A tryptophan stands on one helix of the target, a heme-degrading domain-containing protein from Eubacteriales. Its broad indole ring lies about a turn from two lysines, pairing a flat packing surface with positive charge. The binder is an 86-residue miniprotein. All structures and binding effects described here come from computation, and none is an experimental finding.

Target sequence: MYDEALLKELTELENTVRFDSFDFNDAYALGSALRAAGEKAPKPIAVRIVLDGMILYQSFLPGTDATNNNWMDKKQRTVQLTGTTSLRAAVERELYGAKAPWQHDEEHYAFCGGGFPLYVNGEFRGAAIISGLPHLKDHALLCETVKAYWESKKK

Starting binder: MDKADLQKMSKDELIKYAEEHSEEFKELYDEEFSDGNAFYDPKTDEYIQPQKNSKGNLVLLVFKLDKNGKIVSVKKHTFKGGKLIS

Here is the predicted structure of the unmutated complex.
Amino acid sequence: MYDEALLKELTELENTVRFDSFDFNDAYALGSALRAAGEKAPKPIAVRIVLDGMILYQSFLPGTDATNNNWMDKKQRTVQLTGTTSLRAAVERELYGAKAPWQHDEEHYAFCGGGFPLYVNGEFRGAAIISGLPHLKDHALLCETVKAYWESKKK
Amino acid sequence: MDKADLQKMSKDELIKYAEEHSEEFKELYDEEFSDGNAFYDPKTDEYIQPQKNSKGNLVLLVFKLDKNGKIVSVKKHTFKGGKLIS
Repeated sequence: MYDEALLKELTELENTVRFDSFDFNDAYALGSALRAAGEKAPKPIAVRIVLDGMILYQSFLPGTDATNNNWMDKKQRTVQLTGTTSLRAAVERELYGAKAPWQHDEEHYAFCGGGFPLYVNGEFRGAAIISGLPHLKDHALLCETVKAYWESKKK
Repeated sequence: MDKADLQKMSKDELIKYAEEHSEEFKELYDEEFSDGNAFYDPKTDEYIQPQKNSKGNLVLLVFKLDKNGKIVSVKKHTFKGGKLIS
């Protein structure tokens, strides 16, 4: 159910899981962790890490295809436009309605889980994105893996 | 009807099924069909991607990909109350 409690949970997660530093090697490490998590999932996934407009990591497990690329493009656009998870964009649209033209544009923007904003040193820098599972499971796997990587860097 | 049976349908069959069963399709979107579960019609070379619009209505995006995987055509079918409205 998309409600205010979920919106609060997403907002808290997004404000908490932010990096002090994130370079090209981090993009490879996080992307590799997501691919490895996807190898254990019930369905294959595609993974993309974007930083400063550059795709620094992209991987397609066997069984994915061009539609996963299309989903990742749409999720990336949503995260880049909003600075939020793509699931939060869906929740806000449900709760508050579509207030801007892009919120009616399902051709180019995703309103589902699977995109996570990468903030580095307080600034929005990019996104971690997956595609292949039902969208709420994409969101959960993505958030769990990004959070675990973020925690590992704090030590 | 299960998701495996839906995966065998043509585009036109899916549109008819969605018109008759739009609430079931919306439930499947969250659980099964969103993201990575696009349908494909090999006779028309079209992909069919279920979505929800801003009003919570079922939408089917129908598109083709070129040889490089780029979208080259898009049609959007919107269902409200089990009725195709666009």

Initially, the binder's Asp35 and Gln49 both lie against that tryptophan, Trp71, while other binder residues reach the target's Arg93, Glu106 and His135. Each step modifies the working design, the best binder so far.

## Step 1: Positions 29, 49 and 76

With phenylalanine in place of Tyr29, glutamate in place of Gln49 and aspartate in place of Lys76, the binder's predicted hold loosens. No reliable pose emerges. The binder's Lys76 forms a salt bridge with the target's Glu106, and aspartate could turn that attraction into repulsion, though any of the three substitutions may contribute. The starting binder remains the working design.

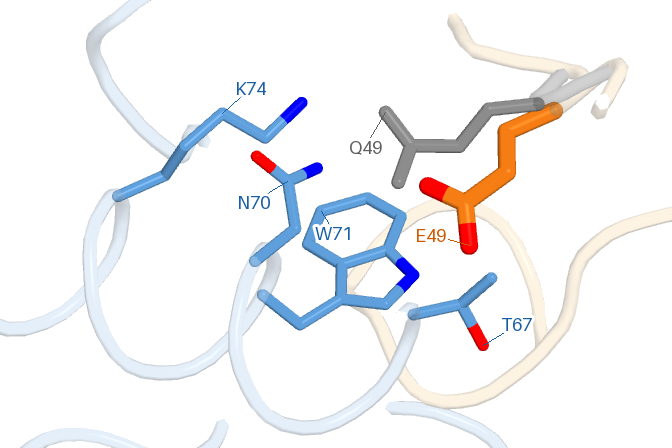
Glutamate in place of Gln49, overlaid on the earlier pose near the target's Trp71 and Lys74, with the old side chain gray, the new one orange and target residues blue. Here and below, any dashes link polar atoms that lie close in one sampled model; the text counts only contacts that most of the models share.

## Step 2: Positions 29, 32 and 35

What histidine in place of Tyr29, lysine in place of Glu32 and glutamine in place of Asp35 do to predicted binding is reduce it. The variant cannot be placed with confidence and is dropped. Tyr29 and Glu32 only graze the target, but Asp35 pairs with its Lys75 and hydrogen-bonds to its Ser131 and Gly132. Losing that carboxylate is a plausible cause.

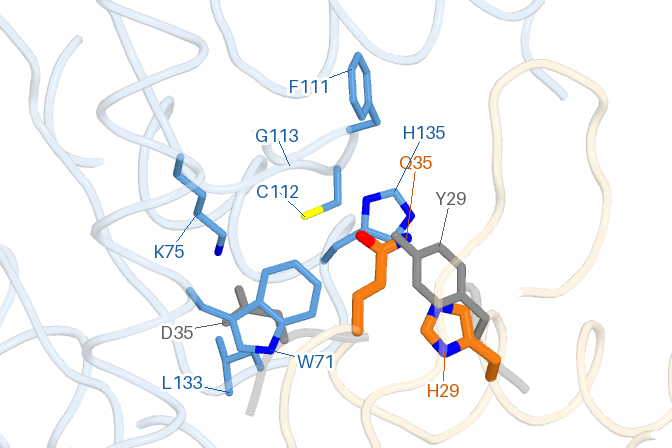
Glutamine in place of Asp35 and histidine in place of Tyr29, overlaid on the earlier pose near the target's Trp71, Lys75 and His135.

## Step 3: Position 52

Arginine in place of Lys52 probably impairs binding, according to the model, which finds no dependable pose. This strand residue hydrogen-bonds to the target's Arg93 through its backbone. Arginine offers the same backbone and charge, so the contacts do not explain the loss. Lysine stays.

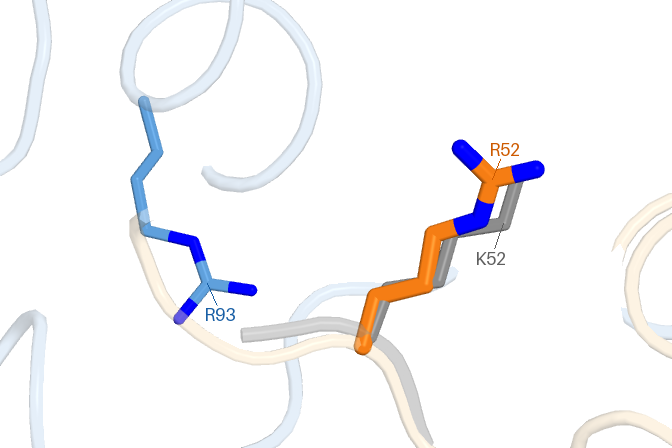
Arginine in place of Lys52, with the target's Arg93.

## Step 4: Position 71

In comparison to the working design, the binder carrying methionine in place of Ile71 shows a predicted gain in affinity. Isoleucine on this strand merely brushes the target's Asn70, whereas methionine packs against both Asn70 and Glu107. The longer, unbranched side chain apparently reaches surface that isoleucine cannot. It is carried forward.

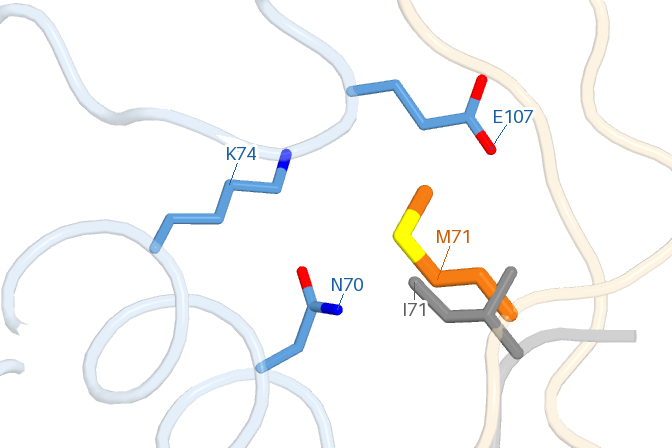
Methionine in place of Ile71, with the target's Asn70, Lys74 and Glu107.

## Step 5: Positions 33 and 51

Glycine in place of Phe33 and asparagine in place of Gln51 render the modelled binder stickier, and both are kept. The phenyl ring had made only glancing contact around the target's Pro134. Asn51 still rests on the target's Glu106 but gives up glutamine's hydrogen bond there and its contact with Trp71.

The binder's Ser34 now packs on Trp71, while its Asp30 loses a hydrogen bond to the target's His135. Glycine may let the loop settle better, but neither substitution is tested alone.

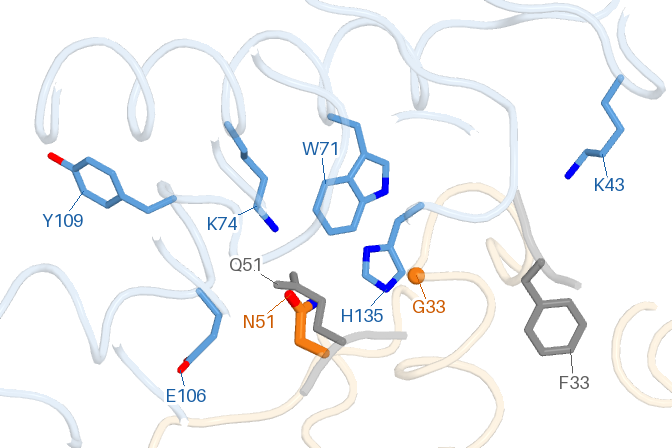
Asparagine in place of Gln51 and glycine in place of Phe33, with the target's Trp71, Glu106 and His135.

## Step 6: Positions 30, 61 and 74

Asparagine in place of each of Asp30, Leu61 and Val74 yields a much looser binder in the prediction, with no trustworthy pose. Leu61 and Val74 pack against the target's Glu106 and Glu107, and Asp30 bonds to its His135 through the backbone. Even glutamates have nonpolar stems, which small amides may cover poorly. The variant is discarded.

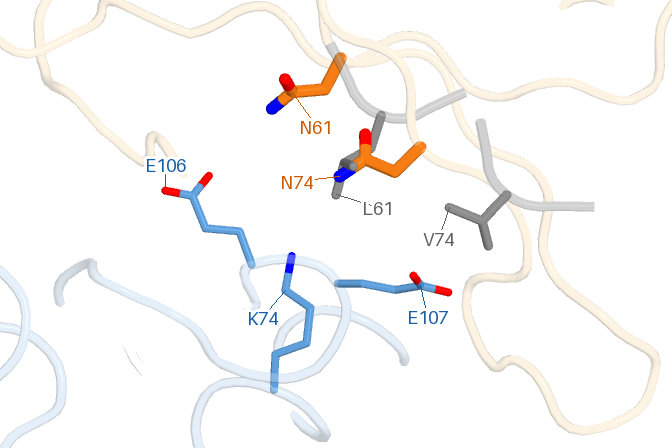
Asparagine in place of Leu61 and of Val74, with the target's Lys74, Glu106 and Glu107.

## Step 7: Positions 33, 54 and 76

With alanine in place of Gly33, leucine in place of Ser54 and serine in place of Lys76, the computed hold loosens sharply. No convincing pose remains, and none of the three is kept. Serine cannot replace the salt bridge to the target's Glu106. Leucine cannot make Ser54's hydrogen bond to the target's His104 and may crowd its Arg93, while alanine may restrict the loop.

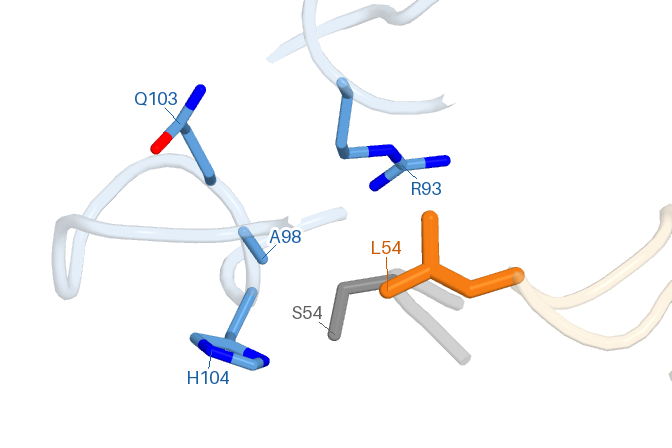
Leucine in place of Ser54, with the target's Arg93, Gln103 and His104.

## Step 8: Positions 32 and 61

The predicted effect of leucine in place of Glu32 and isoleucine in place of Leu61 is to reduce binding. Position 32, in a helix, loses its main-chain hydrogen bond with the target's His135 and only skims Leu133 and Pro134. Isoleucine still packs on the target's Glu106, and the binder's Ser54 gains a backbone bond there. The loss at His135 may outweigh that gain. The working design stands.

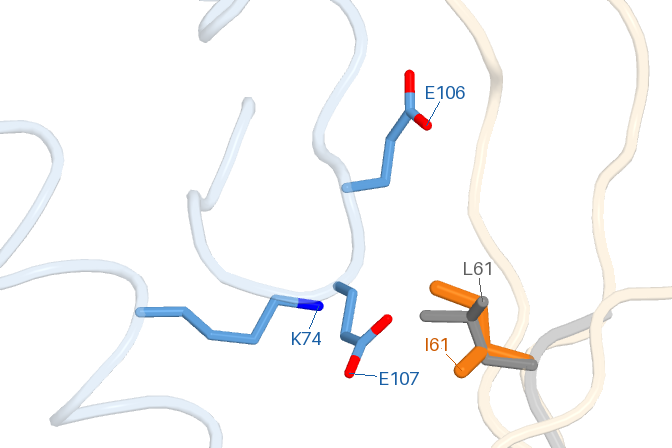
Isoleucine in place of Leu61, with the target's Lys74, Glu106 and Glu107.

## Step 9: Positions 37, 49 and 73

Serine in place of Asn37, glutamate in place of Gln49 and asparagine in place of Ser73 are expected to improve binding, and all are adopted. Loop positions 37 and 73 have no lasting target contact before or after. Glu49 stays against the target's Trp71 and trades hydrogen bonds to Asn70 and Lys74 for a salt bridge with Lys74, while the binder's Met71 leaves the target's Glu107.

Charge pairing is the likeliest benefit. Glu49 also appears in step 1, so that loss probably owes more to its companions.

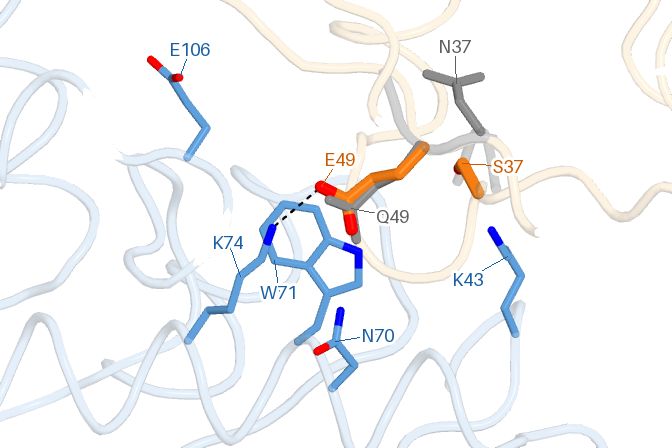
Glutamate in place of Gln49 and serine in place of Asn37, with the target's Lys43, Trp71 and Lys74.

## Step 10: Positions 65 and 71

Against the working design, the binder carrying valine in place of Leu65 and phenylalanine in place of Met71 shows a large loss of predicted affinity and is set aside. Valine retains the contact with the target's Ala66, and phenylalanine touches its Thr67 as well as Asn70. The binder's Glu32 gains contacts at the target's Pro134 and His135, but its Asn53 loses a backbone bond to Arg93. The rigid ring may shift the binder, although the contacts hardly explain so large a fall.

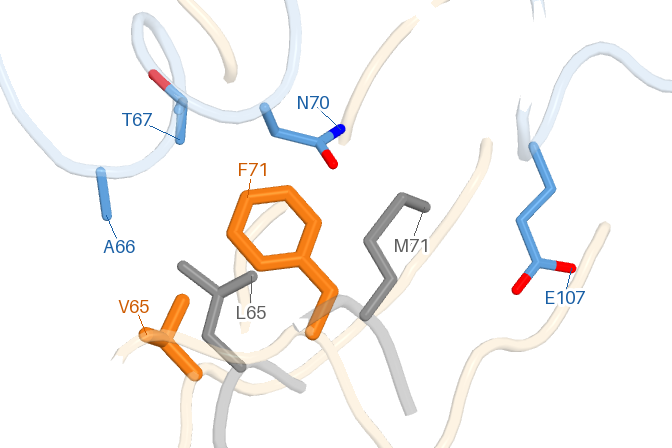
Phenylalanine in place of Met71 and valine in place of Leu65, with the target's Ala66, Thr67 and Asn70.

## Step 11: Positions 38, 61 and 76

Glycine in place of Ala38, asparagine in place of Leu61 and arginine in place of Lys76 make the modelled binder far less sticky. Its pose is unresolved, and the working design stays. Glycine removes the methyl group that rests on the target's Thr67, and Asn61 again removes nonpolar cover from its Glu106. Arginine preserves the charge but may not reproduce lysine's fit between the target's Glu106 and the backbone of His104.

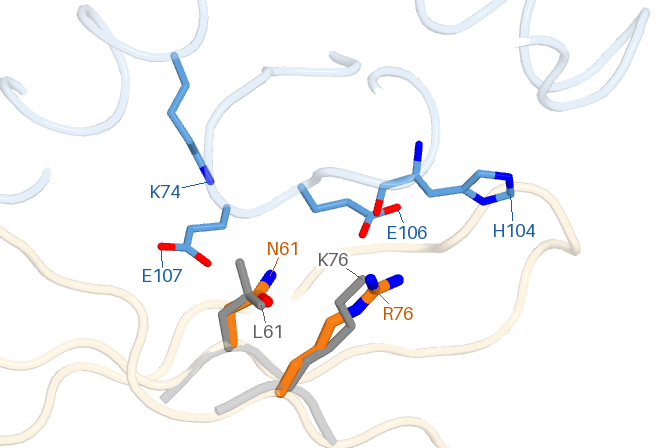
Asparagine in place of Leu61 and arginine in place of Lys76, overlaid on the earlier pose near the target's His104 and Glu106.

## Step 12: Positions 38, 53 and 54

Proline in place of Ala38, serine in place of Asn53 and alanine in place of Ser54 yield a tighter predicted binder, which becomes the working design. Each preserves its predecessor's contact: Pro38 with the target's Thr67, Ser53 and Ala54 with its Arg93. The binder's Lys3 also no longer sits near the target's like-charged Lys43. Proline may stiffen the loop, but the contacts single out no cause.

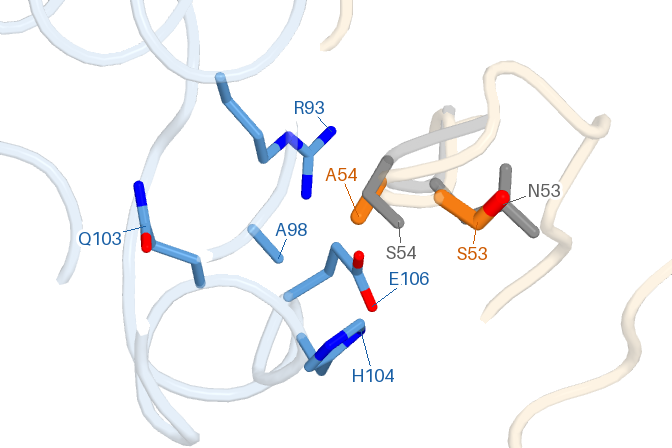
Alanine in place of Ser54 and serine in place of Asn53, with the target's Arg93 and His104.

## Step 13: Positions 34, 49 and 61

With leucine in place of Ser34, lysine in place of Glu49 and phenylalanine in place of Leu61, the predicted hold loosens. The binder adopts a different pose, in which positions 34 and 61 lose their contacts with the target's Trp71 and Glu106, and Lys49 meets its Thr82. In the old pose, Lys49 would face the target's Lys74, so repulsion may drive the move. None is retained.

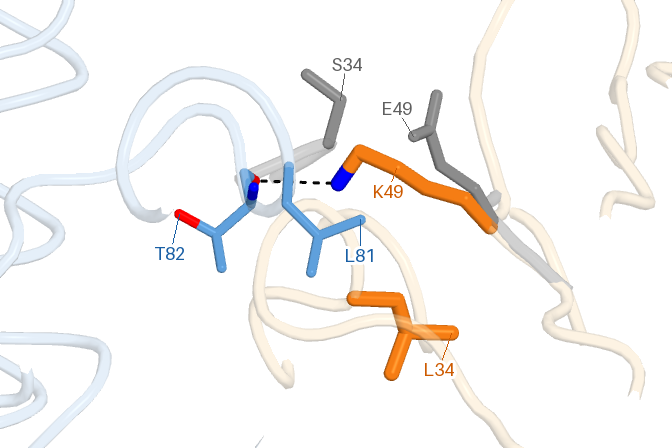
Lysine in place of Glu49 and leucine in place of Ser34, with the old binder overlaid on the new pose near the target's Leu81 and Thr82.

## Step 14: Positions 34, 55 and 86

What glycine in place of Ser34, glutamate in place of Lys55 and threonine in place of Ser86 do to computed binding is improve it. Position 34 exchanges its contacts with the target's Trp71 for a backbone hydrogen bond to Ser131, perhaps through glycine's conformational freedom. Glu55 just grazes the target's His104, and position 86 stays clear of the interface. All three are carried forward.

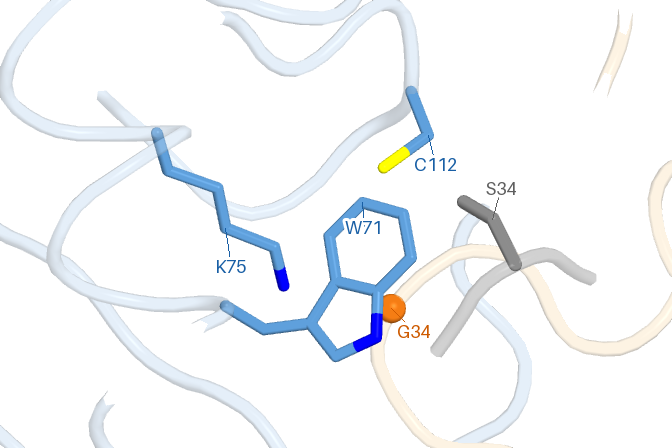
Glycine in place of Ser34, with the old binder overlaid on the new pose near the target's Trp71, Lys75 and Cys112.

## Step 15: Positions 3, 30 and 55

Leucine in place of Lys3, glutamate in place of Asp30 and glutamine in place of Glu55 probably improve binding in the model, and are kept. Positions 3 and 55 remain peripheral. Where Asp30 bonded to the target's His135 through its backbone, Glu30 packs against the histidine and hydrogen-bonds through its side chain, suggesting that the extra length helps.

The binder's Asp35 also gains contacts with the target's Trp71, Lys75 and Ser131, while its Tyr29 and Glu32 lose hydrogen bonds to Phe111 and His135.

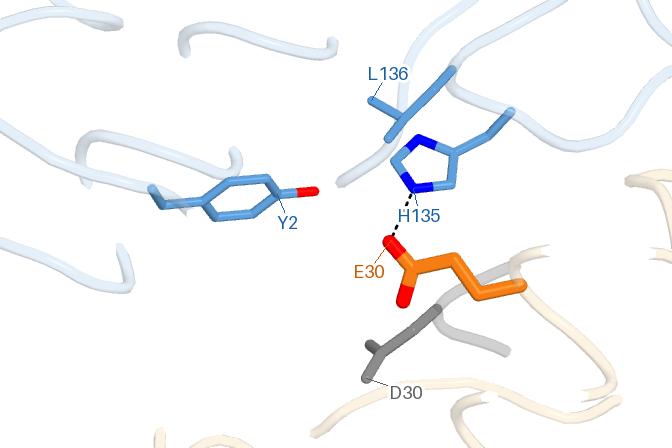
Glutamate in place of Asp30, with the target's Tyr2, His135 and Leu136.

## Step 16: Positions 33, 53 and 54

Relative to the working design, the binder carrying asparagine in place of Gly33, asparagine in place of Ser53 and serine in place of Ala54 shows a predicted loss of affinity and is dropped. The contacts with the target's Arg93 persist, and Ser54 adds a hydrogen bond to its His104.

However, position 33 loses its backbone bond to the target's Lys43. The binder's Asp35 also loses backbone bonds to Asn68 and Gly132, and its Glu49 a hydrogen bond to Trp71. The loop may need glycine to hold its shape.

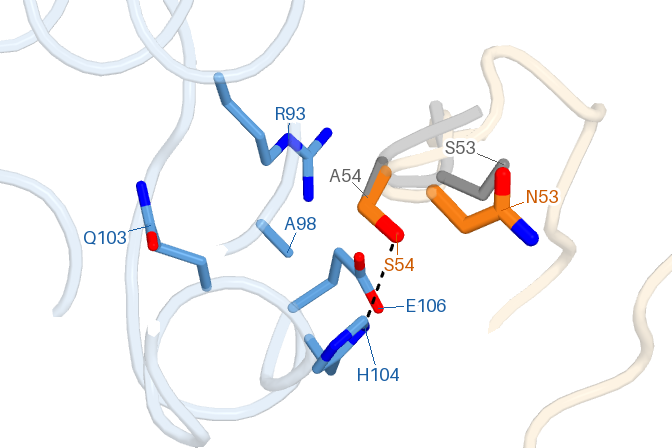
Serine in place of Ala54 and asparagine in place of Ser53, with the target's Arg93 and His104.

## What the target wants

The best design overall comes from step 15. Its predicted binding is far better than the starting binder's, and its interface is modelled with confidence.

Final binder: MDLADLQKMSKDELIKYAEEHSEEFKELYEEEGGDGSPFYDPKTDEYIEPNKSAQGNLVLLVFKLDKNGKMVNVKKHTFKGGKLIT

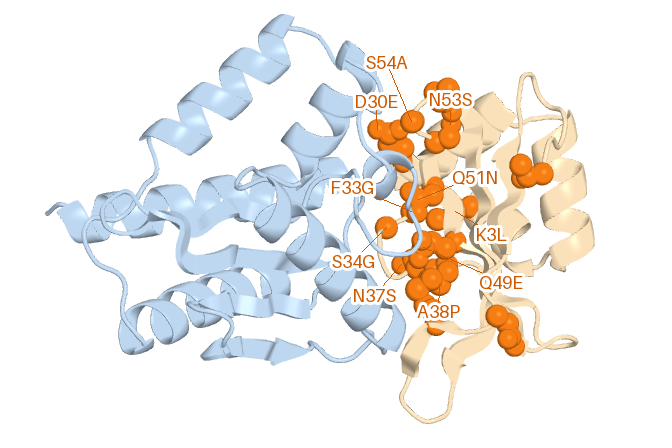
The final complex, with the target pale blue, the binder pale orange and side chains that differ from the start as orange spheres.

The predictions favor carboxylates beside the target's Trp71: the binder's Asp35 pairing with Lys75 and bonding to Ser131 and Gly132, and its Glu49 pairing with Lys74. They favor glycines at binder positions 33 and 34, proline at 38 against the target's Thr67, and glutamate at 30 reaching its His135.

Across the binder's strands and adjoining loops, they favor flexible methionine at 71 against the target's Asn70, nonpolar Leu61 and Val74 against its Glu106 and Glu107, and Lys76 pairing with Glu106. Near the target's Arg93, they favor backbone hydrogen bonds from Lys52 and Ser53, followed by a small residue at 54.

The predictions discourage arginine at binder position 52, removing the charge at 35, positive charge at 49, replacing Leu61 or Lys76, and bulky side chains at 33, 34, 54 or 71. Only the substitutions at 52 and of methionine at 71 are tested alone, so the other preferences are inferences from combined changes.